User: How can an antibody grip a site that sets greasy helices beside a polar, acidic loop? The target is ClpS, the adapter protein of the ATP-dependent Clp protease.

Target: MAVDTIKSRSTSTVRKPAPRYRVLLHNDDFNSMEYVVESLMKVVPSLSMPQAVNVMMQAHVSEVGVVIVCAQEHAEFYCEGLKGKGLTSSIEPEE

Starting Fv: VH: QVQLVQSGAEVKKPGASVKVSCKAFGYNVLWNLMHWVRQAPGQGLEWVGWIFFLNGNTRYAQKFQGRVTMTRDTSISTAYMELSRLRSDDTAVYYCARMPISFGGDSGDYWGQGTMVTVSS VL: DIQMTQSPSSVSASVGDRVTIACQASQSVKDRLNWYQQRPGKAPQLLIYKASSLASGVPSRFSGSGSGTDFTLTINSLQPEDFATYYCQQDKSPPYTFGGGTKLEIK

Folding the sequences together gives this model.
Amino acid sequence: MAVDTIKSRSTSTVRKPAPRYRVLLHNDDFNSMEYVVESLMKVVPSLSMPQAVNVMMQAHVSEVGVVIVCAQEHAEFYCEGLKGKGLTSSIEPEE
Amino acid sequence: QVQLVQSGAEVKKPGASVKVSCKAFGYNVLWNLMHWVRQAPGQGLEWVGWIFFLNGNTRYAQKFQGRVTMTRDTSISTAYMELSRLRSDDTAVYYCARMPISFGGDSGDYWGQGTMVTVSS
Amino acid sequence: DIQMTQSPSSVSASVGDRVTIACQASQSVKDRLNWYQQRPGKAPQLLIYKASSLASGVPSRFSGSGSGTDFTLTINSLQPEDFATYYCQQDKSPPYTFGGGTKLEIK
């Protein structure tokens, strides 16, 4: 207990925040806008419908939209879920 | 059958506003963009902007920013384009159109019959 | 904004001729290039989407090619109904700009 407290400086510098990842949705020529929004909400339940619509439109207009930013394990889970719906998805470190 | 039916021709003076309507038949407007394109007499096509029926979000070409307003009424499947502070060089045929979309879907296009707007003193 | 340059601005041709029309984008539009036909007094009508795909009901004498910045519409064996004005349009990013048009006239 006291040893951990004495190491408080190293604890604050050694314990980095978990790296965060962006889950990306890419534009595609196969899936309707409605299906994309429904799939986003099903795979990522924390997205509201307005948020899912904005992500879809971002991908439509700009080729890529940011679905969510989260820990790597969740990002991989969401990315695979979106791919399982037939969407095009990837992840990248937030930095 | 998909059909876009526009309001009739308008004659306006400089400085006035015009509001053109476009009623859609035969498809679900909700998940679609409605584009507006104009063509001055003897000239080419010029994209004005689009509106997304679902949420009313718009995108305008920069030259129309501040003078154009696009709206819609989903309950009657109708889009509107209003152009304010009219000038003689706004004289054109104004079309509404559904164009191919990037997130899959219909490979076809649908155009209204066009609305002639004449701006003259 | 992405500028679209068409050439030629007009072309005279005879029934049965082969005609090509060029369209150049000021920056890459990948394959997001459409071709429209407009007959006098009518609304435009889609011919080609995604650079090379024929729209429904369009005769096979029409074809499109190209990617990136350079695109071509080809009309083989012109028919009387093909005398019209042709426009390219990019739909990669707003504003979805059109080329200046190419008027195809009977010789």

Advisor: It has to bury hydrocarbon without stranding polar groups. All structures and effects here are computed, not measured, and real binding may differ. Numbering is sequential along each chain. Binder residues are marked heavy or light; the rest are the target's. Each design is built on and compared with the best so far, the incumbent.

User: Heavy Ser102 hydrogen-bonds to Asn27 and His60. So if I introduce heavy S102P, does binding go down?

Advisor: Yes, it is predicted to drop. Proline rests against His60 without those bonds, probably because it has neither a hydroxyl nor a backbone NH.

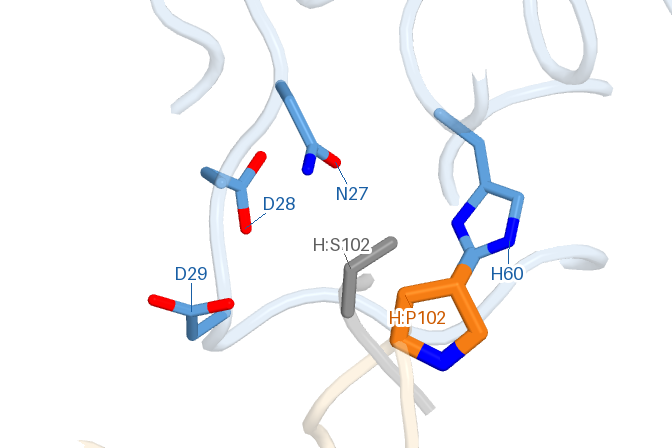
Heavy S102P near Asn27 and His60, with the old side chain gray, the new one orange and target residues blue. These views use one predicted model apiece and draw its polar contacts as dashes; the text follows the consensus of the predictions, so the two can differ.

User: Heavy Phe103 sits among Asn27, Asp28, Met33, Val36, Met56, Ala59 and His60, bonding backbone to backbone with Asp28. Does heavy F103L weaken or strengthen binding?

Advisor: It weakens predicted binding. Leucine contacts only Ser32, and heavy Ser102 loses its hydrogen bonds. The ring likely fills a pocket and steadies its own loop.

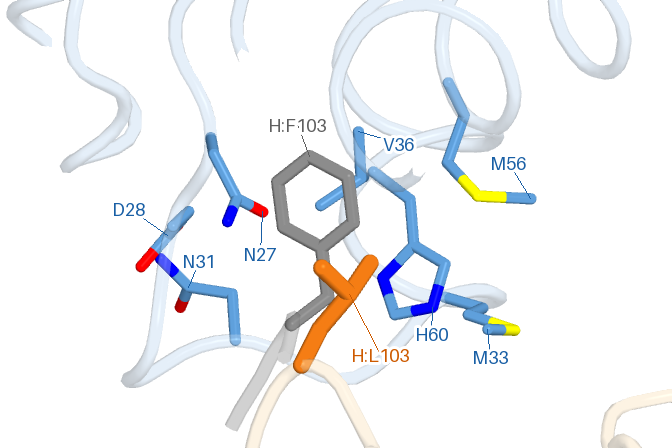
Heavy F103L with Asp28, Met33, Val36, Met56 and His60.

User: Heavy Trp31 covers Met33, Glu34, Val37, Met49 and Val53. Tighter or looser after heavy W31Y?

Advisor: Looser, as modelled. Tyrosine keeps Met33, Glu34 and Val37 but misses Met49 and Val53, apparently too small to span the patch.

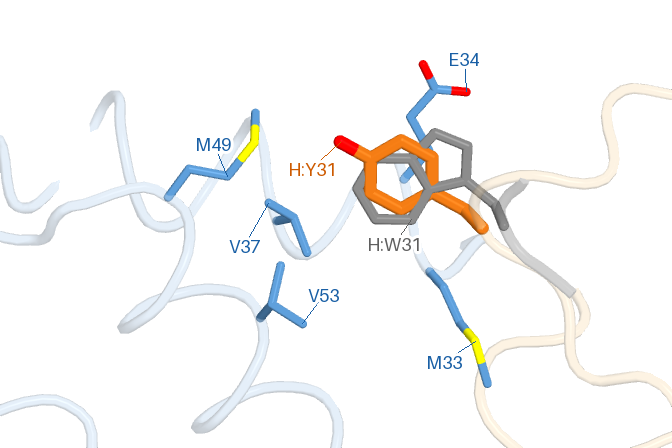
Heavy W31Y with Met33, Glu34, Val37, Met49 and Val53.

User: Heavy Ile101 has no lasting contact, while heavy Ser102 bonds to Asn27 and His60. Does heavy I101T+S102T do anything to binding at all?

Advisor: Yes, it strengthens predicted binding and becomes the incumbent. Heavy Thr101 grazes His60. Heavy Thr102 keeps serine's bonds, leans on Asn27 and adds a backbone hydrogen bond to His60. Threonine's methyl may improve the fit while preserving the hydroxyl, but neither substitution can be credited alone.

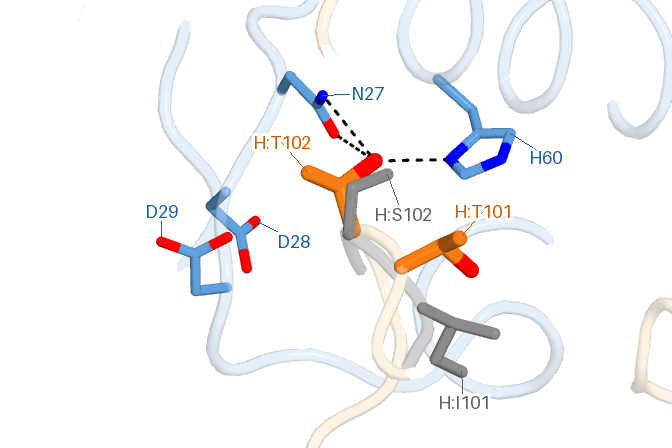
Heavy I101T+S102T with Asn27, Asp28, Asp29 and His60.

User: Heavy Leu33 now lies against Met33 and His60, and light Arg32 forms a salt bridge with Asp29. Is binding worse or better with heavy L33Q + light R32N?

Advisor: Much worse, by prediction. Glutamine hydrogen-bonds to His60, while asparagine merely brushes Glu63. The salt bridge disappears, as do the backbone bonds of heavy Thr102 and heavy Phe103. Lost charge pairing is a plausible cause, though not isolated here.

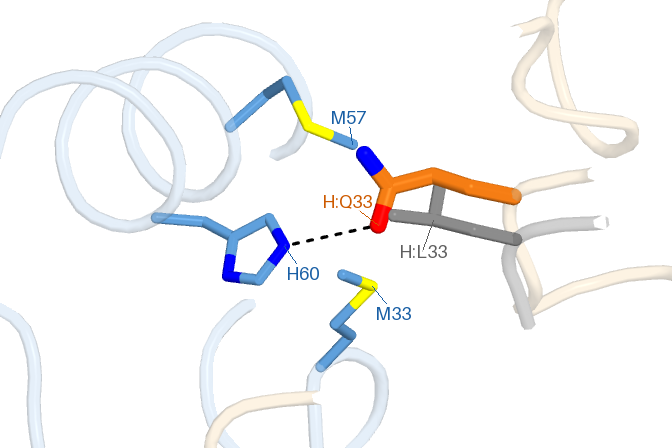
Heavy L33Q with Met33, Met57 and His60.

User: Heavy Trp31 now covers Met33, Glu34, Val37 and Met49 and hydrogen-bonds to Glu34. Heavy Phe103 fills its pocket, bonding to the Asp28 and Met33 backbones. If I introduce heavy W31V+F103H, does binding go down?

Advisor: Yes, it is expected to drop sharply. The antibody cannot be placed reliably, so its contacts are unknown. Shrinking one hydrophobic anchor while making another polar probably removes too much.

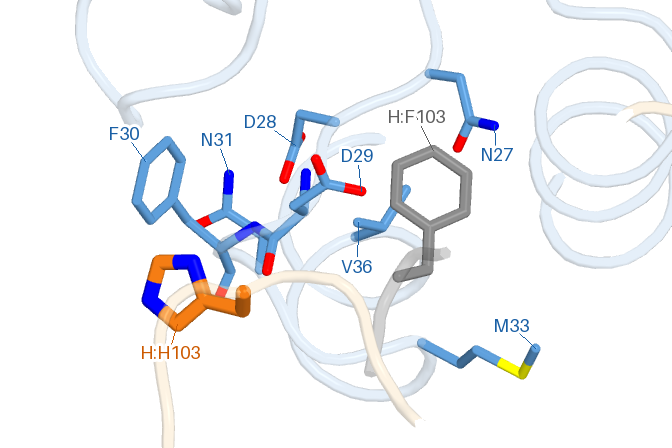
Heavy F103H laid onto the incumbent's pose, near Asn27, Asp28, Met33 and Val36.

User: Heavy Phe52 touches Met33, Met56 and Met57. Does heavy F52L weaken or strengthen binding?

Advisor: It weakens it in the model. Leucine reaches only Met57. A broad aromatic face likely suits these flexible, polarizable methionines better.

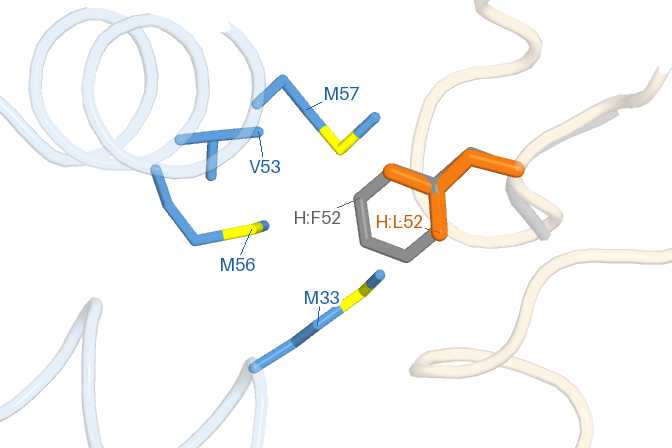
Heavy F52L with Met33, Val53, Met56 and Met57.

User: Heavy Thr102 bonds to Asn27 and His60. Tighter or looser after heavy T102M?

Advisor: Far looser, as computed. Methionine touches Asn27 without hydrogen bonding, and heavy Phe103 loses its backbone bond to Met33. The position seems to need a compact, hydroxyl-bearing side chain.

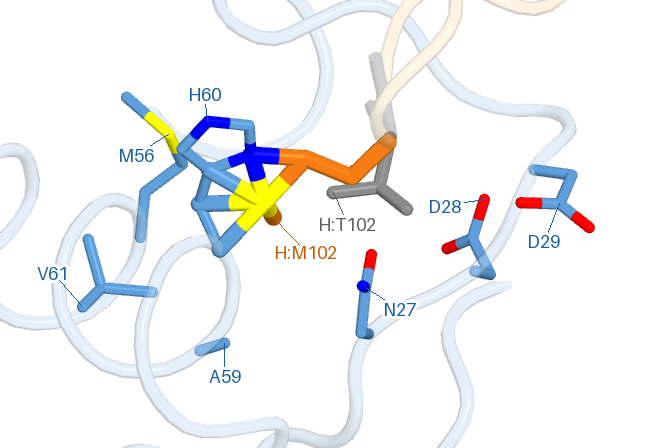
Heavy T102M with Asn27, Asp28, Asp29 and His60.

User: Heavy Trp31 spans Met33, Glu34, Val37 and Met49. Does heavy W31N do anything to binding?

Advisor: Yes, it greatly weakens predicted binding, leaving no trustworthy arrangement to inspect. A small amide presumably cannot replace the indole's wide nonpolar surface.

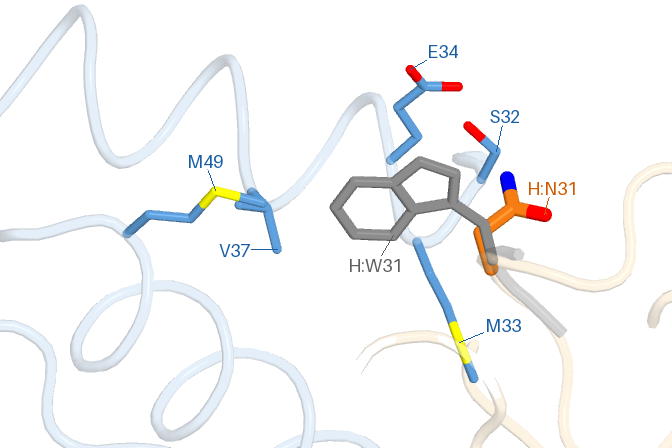
Heavy W31N laid onto the incumbent's pose, near Met33, Glu34, Val37 and Met49.

User: Heavy Leu33 contacts Met33 and His60, and heavy Gly104 skims Asn31 and Ser32. Is binding worse or better with heavy L33G+G104S?

Advisor: Neither; the prediction is about unchanged, so the incumbent stays. Glycine makes no lasting contact, and serine skims Asp29, Asn31 and Ser32. His60 gains a hydrogen bond from heavy Thr101 but loses the backbone bond from heavy Thr102. The leucine looks dispensable, at least in this pairing.

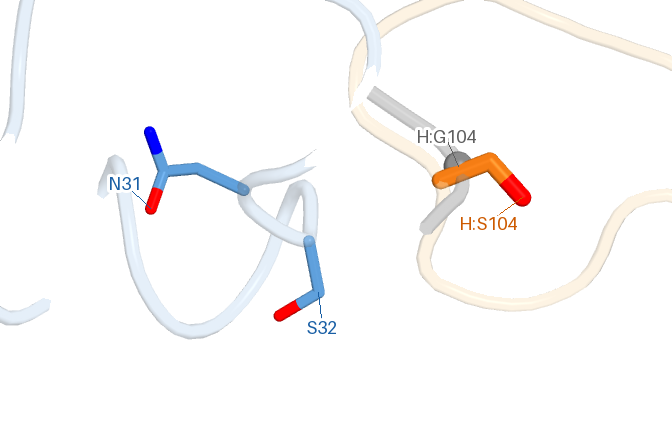
Heavy G104S with Asn31 and Ser32.

User: If I introduce heavy G104S alone, where glycine skims Asn31 and Ser32, does binding go down?

Advisor: No, it holds roughly steady in the model, and the substitution is not kept. Serine only grazes Asn31, probably too faintly to matter.

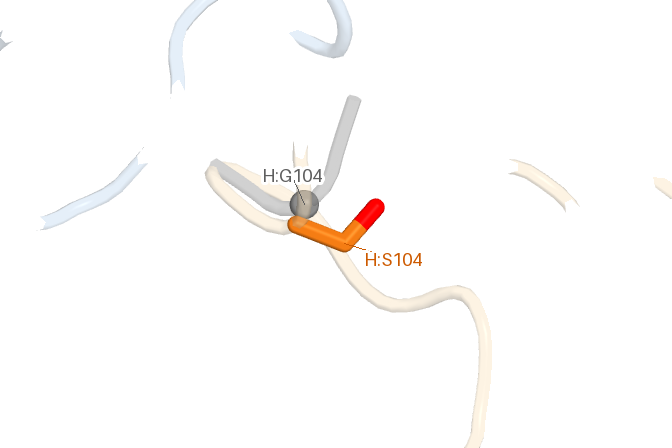
Close-up of heavy G104S.

User: Light Lys92 brushes Val61 and Glu63. Does light K92N weaken or strengthen binding?

Advisor: It weakens computed binding. Asparagine brushes the same residues, so contacts don't explain it. Longer-range attraction to Glu63 may be lost.

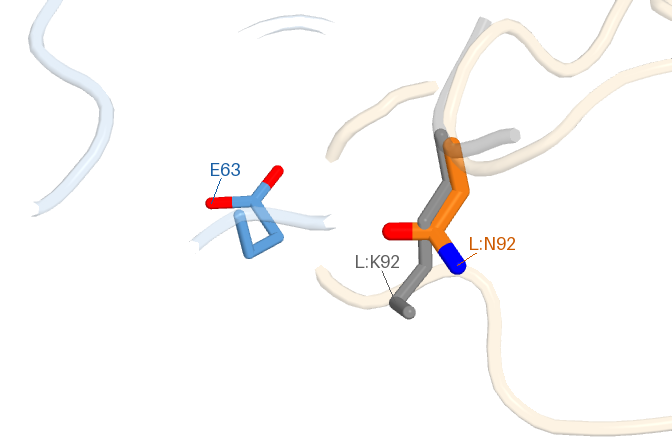
Light K92N with Glu63.

User: Light Arg32 pairs with Asp29. Tighter or looser after light R32Y?

Advisor: Much looser, by prediction. Tyrosine lies against Glu63 and hydrogen-bonds to it, and heavy Gly104 gains a backbone bond with Asn31. But the salt bridge goes, heavy Leu33 leaves Met33, and backbone bonds break between heavy Thr102 and His60 and between heavy Phe103 and Met33. The charge pair may help seat the heavy chain too.

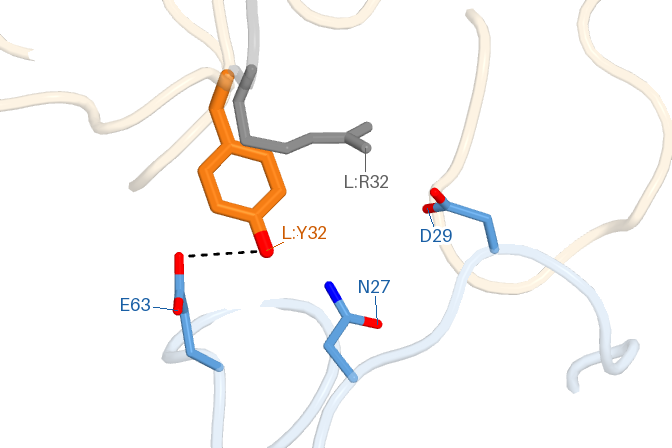
Light R32Y with Asn27, Asp29 and Glu63.

User: Heavy Trp31 covers the patch around Val37, and heavy Asn55 just reaches Val53. Does heavy W31V+N55M do anything to binding?

Advisor: Yes, it is expected to weaken it severely, and no dependable binding geometry emerges. Losing tryptophan is the likelier cause, given its other replacements, though methionine's share is unknown.

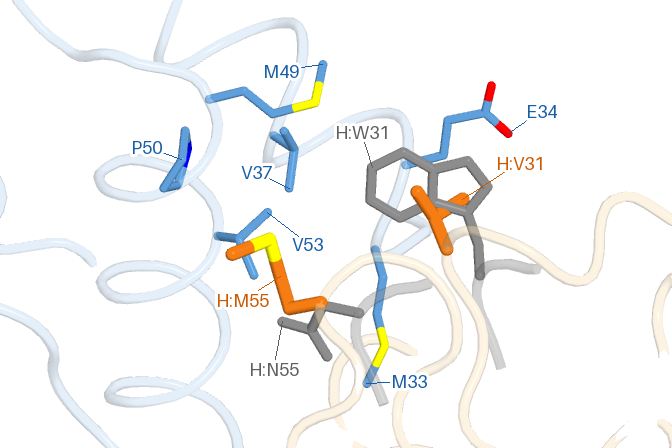
Heavy W31V+N55M with Met33, Val37, Met49 and Val53.

User: Heavy Leu33 meets Met33 and His60, which also line heavy Phe103's pocket. Is binding worse or better with heavy L33K+F103Q?

Advisor: Worse, as modelled. Lysine touches and hydrogen-bonds to His60. Glutamine bonds to Asn27 and His60 but rests only against Met33. Heavy Thr102 loses Asn27 and its backbone bond to His60. The new polar bonds apparently cannot repay the lost burial.

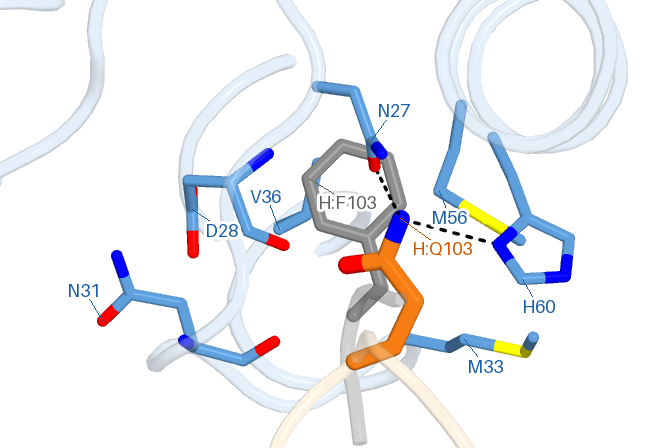
Heavy F103Q with Asn27, Met33, Met56 and His60.

User: Heavy Leu54 rests on Val53. If I introduce heavy L54A, does binding go down?

Advisor: Yes, predicted binding drops. Alanine makes no lasting contact. Heavy Trp31 and heavy Phe52 pick up Val53, but seemingly cannot make up for leucine's bulk.

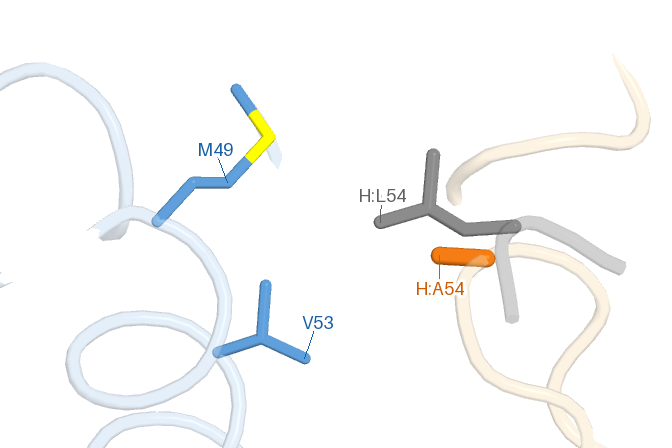
Heavy L54A with Met49 and Val53.

User: Light Pro94 contacts Val61. Does light P94L weaken or strengthen binding?

Advisor: It strengthens predicted binding, and this design becomes the incumbent. Leucine still meets Val61, while heavy Thr101 gains a hydrogen bond to His60 and heavy Phe103 reaches Leu25. The larger side chain may settle the antibody so that the ring sits deeper.

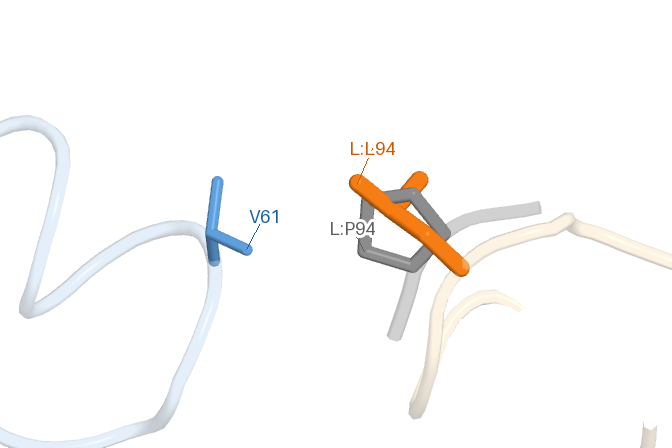
Light P94L with Val61.

User: Heavy Thr102 still bonds to Asn27 and His60. Tighter or looser after heavy T102P?

Advisor: Far looser, as computed. Proline only leans on His60. Heavy Thr101 loses its His60 bond, and heavy Phe103 loses Leu25 and its backbone bond with Asp28. As when it replaces serine, proline probably cannot sustain the polar network.

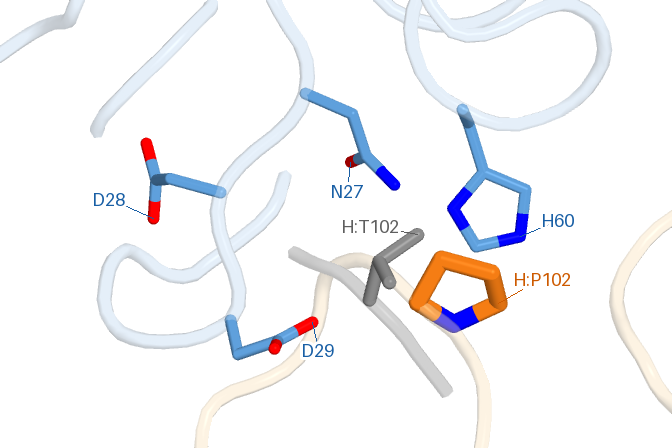
Heavy T102P with Asn27, Asp28, Asp29 and His60.

User: Which design is best overall?

Advisor: Heavy I101T+S102T with light P94L, predicted to bind far better than the start, with a confidently modelled interface.

Its sequence: VH: QVQLVQSGAEVKKPGASVKVSCKAFGYNVLWNLMHWVRQAPGQGLEWVGWIFFLNGNTRYAQKFQGRVTMTRDTSISTAYMELSRLRSDDTAVYYCARMPTTFGGDSGDYWGQGTMVTVSS VL: DIQMTQSPSSVSASVGDRVTIACQASQSVKDRLNWYQQRPGKAPQLLIYKASSLASGVPSRFSGSGSGTDFTLTINSLQPEDFATYYCQQDKSLPYTFGGGTKLEIK

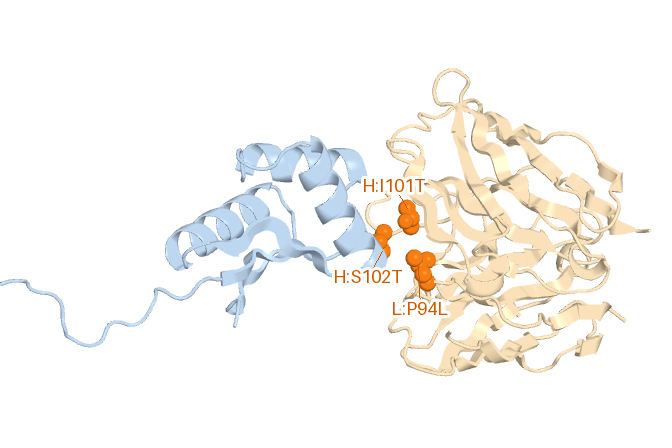
The final complex, target pale blue and binder pale orange, with side chains that differ from the start as orange spheres.

User: What does this target want from a binder?

Advisor: The predictions favor large aromatics against the methionine-rich helices: heavy Trp31, heavy Phe52 and, in the pocket, heavy Phe103. Heavy Trp50 also covers Met57 and Val61, though no design varies it. Aliphatic bulk suits heavy 54 against Val53 and light 94 against Val61, with leucine preferred at both.

On the polar side, they favor a small hydroxyl residue at heavy 102 for Asn27 and His60, best as threonine alongside heavy Thr101. They also favor positive charge facing the acids: light Arg32 at Asp29, where the unvaried light Lys50 also pairs, and light Lys92 near Glu63.

Heavy 104 tolerates serine, and heavy 33 tolerates glycine alongside it. The predictions disfavor smaller or more polar replacements for the aromatics, trimming heavy Leu54, proline or methionine at heavy 102, and neutralizing light Arg32 or light Lys92.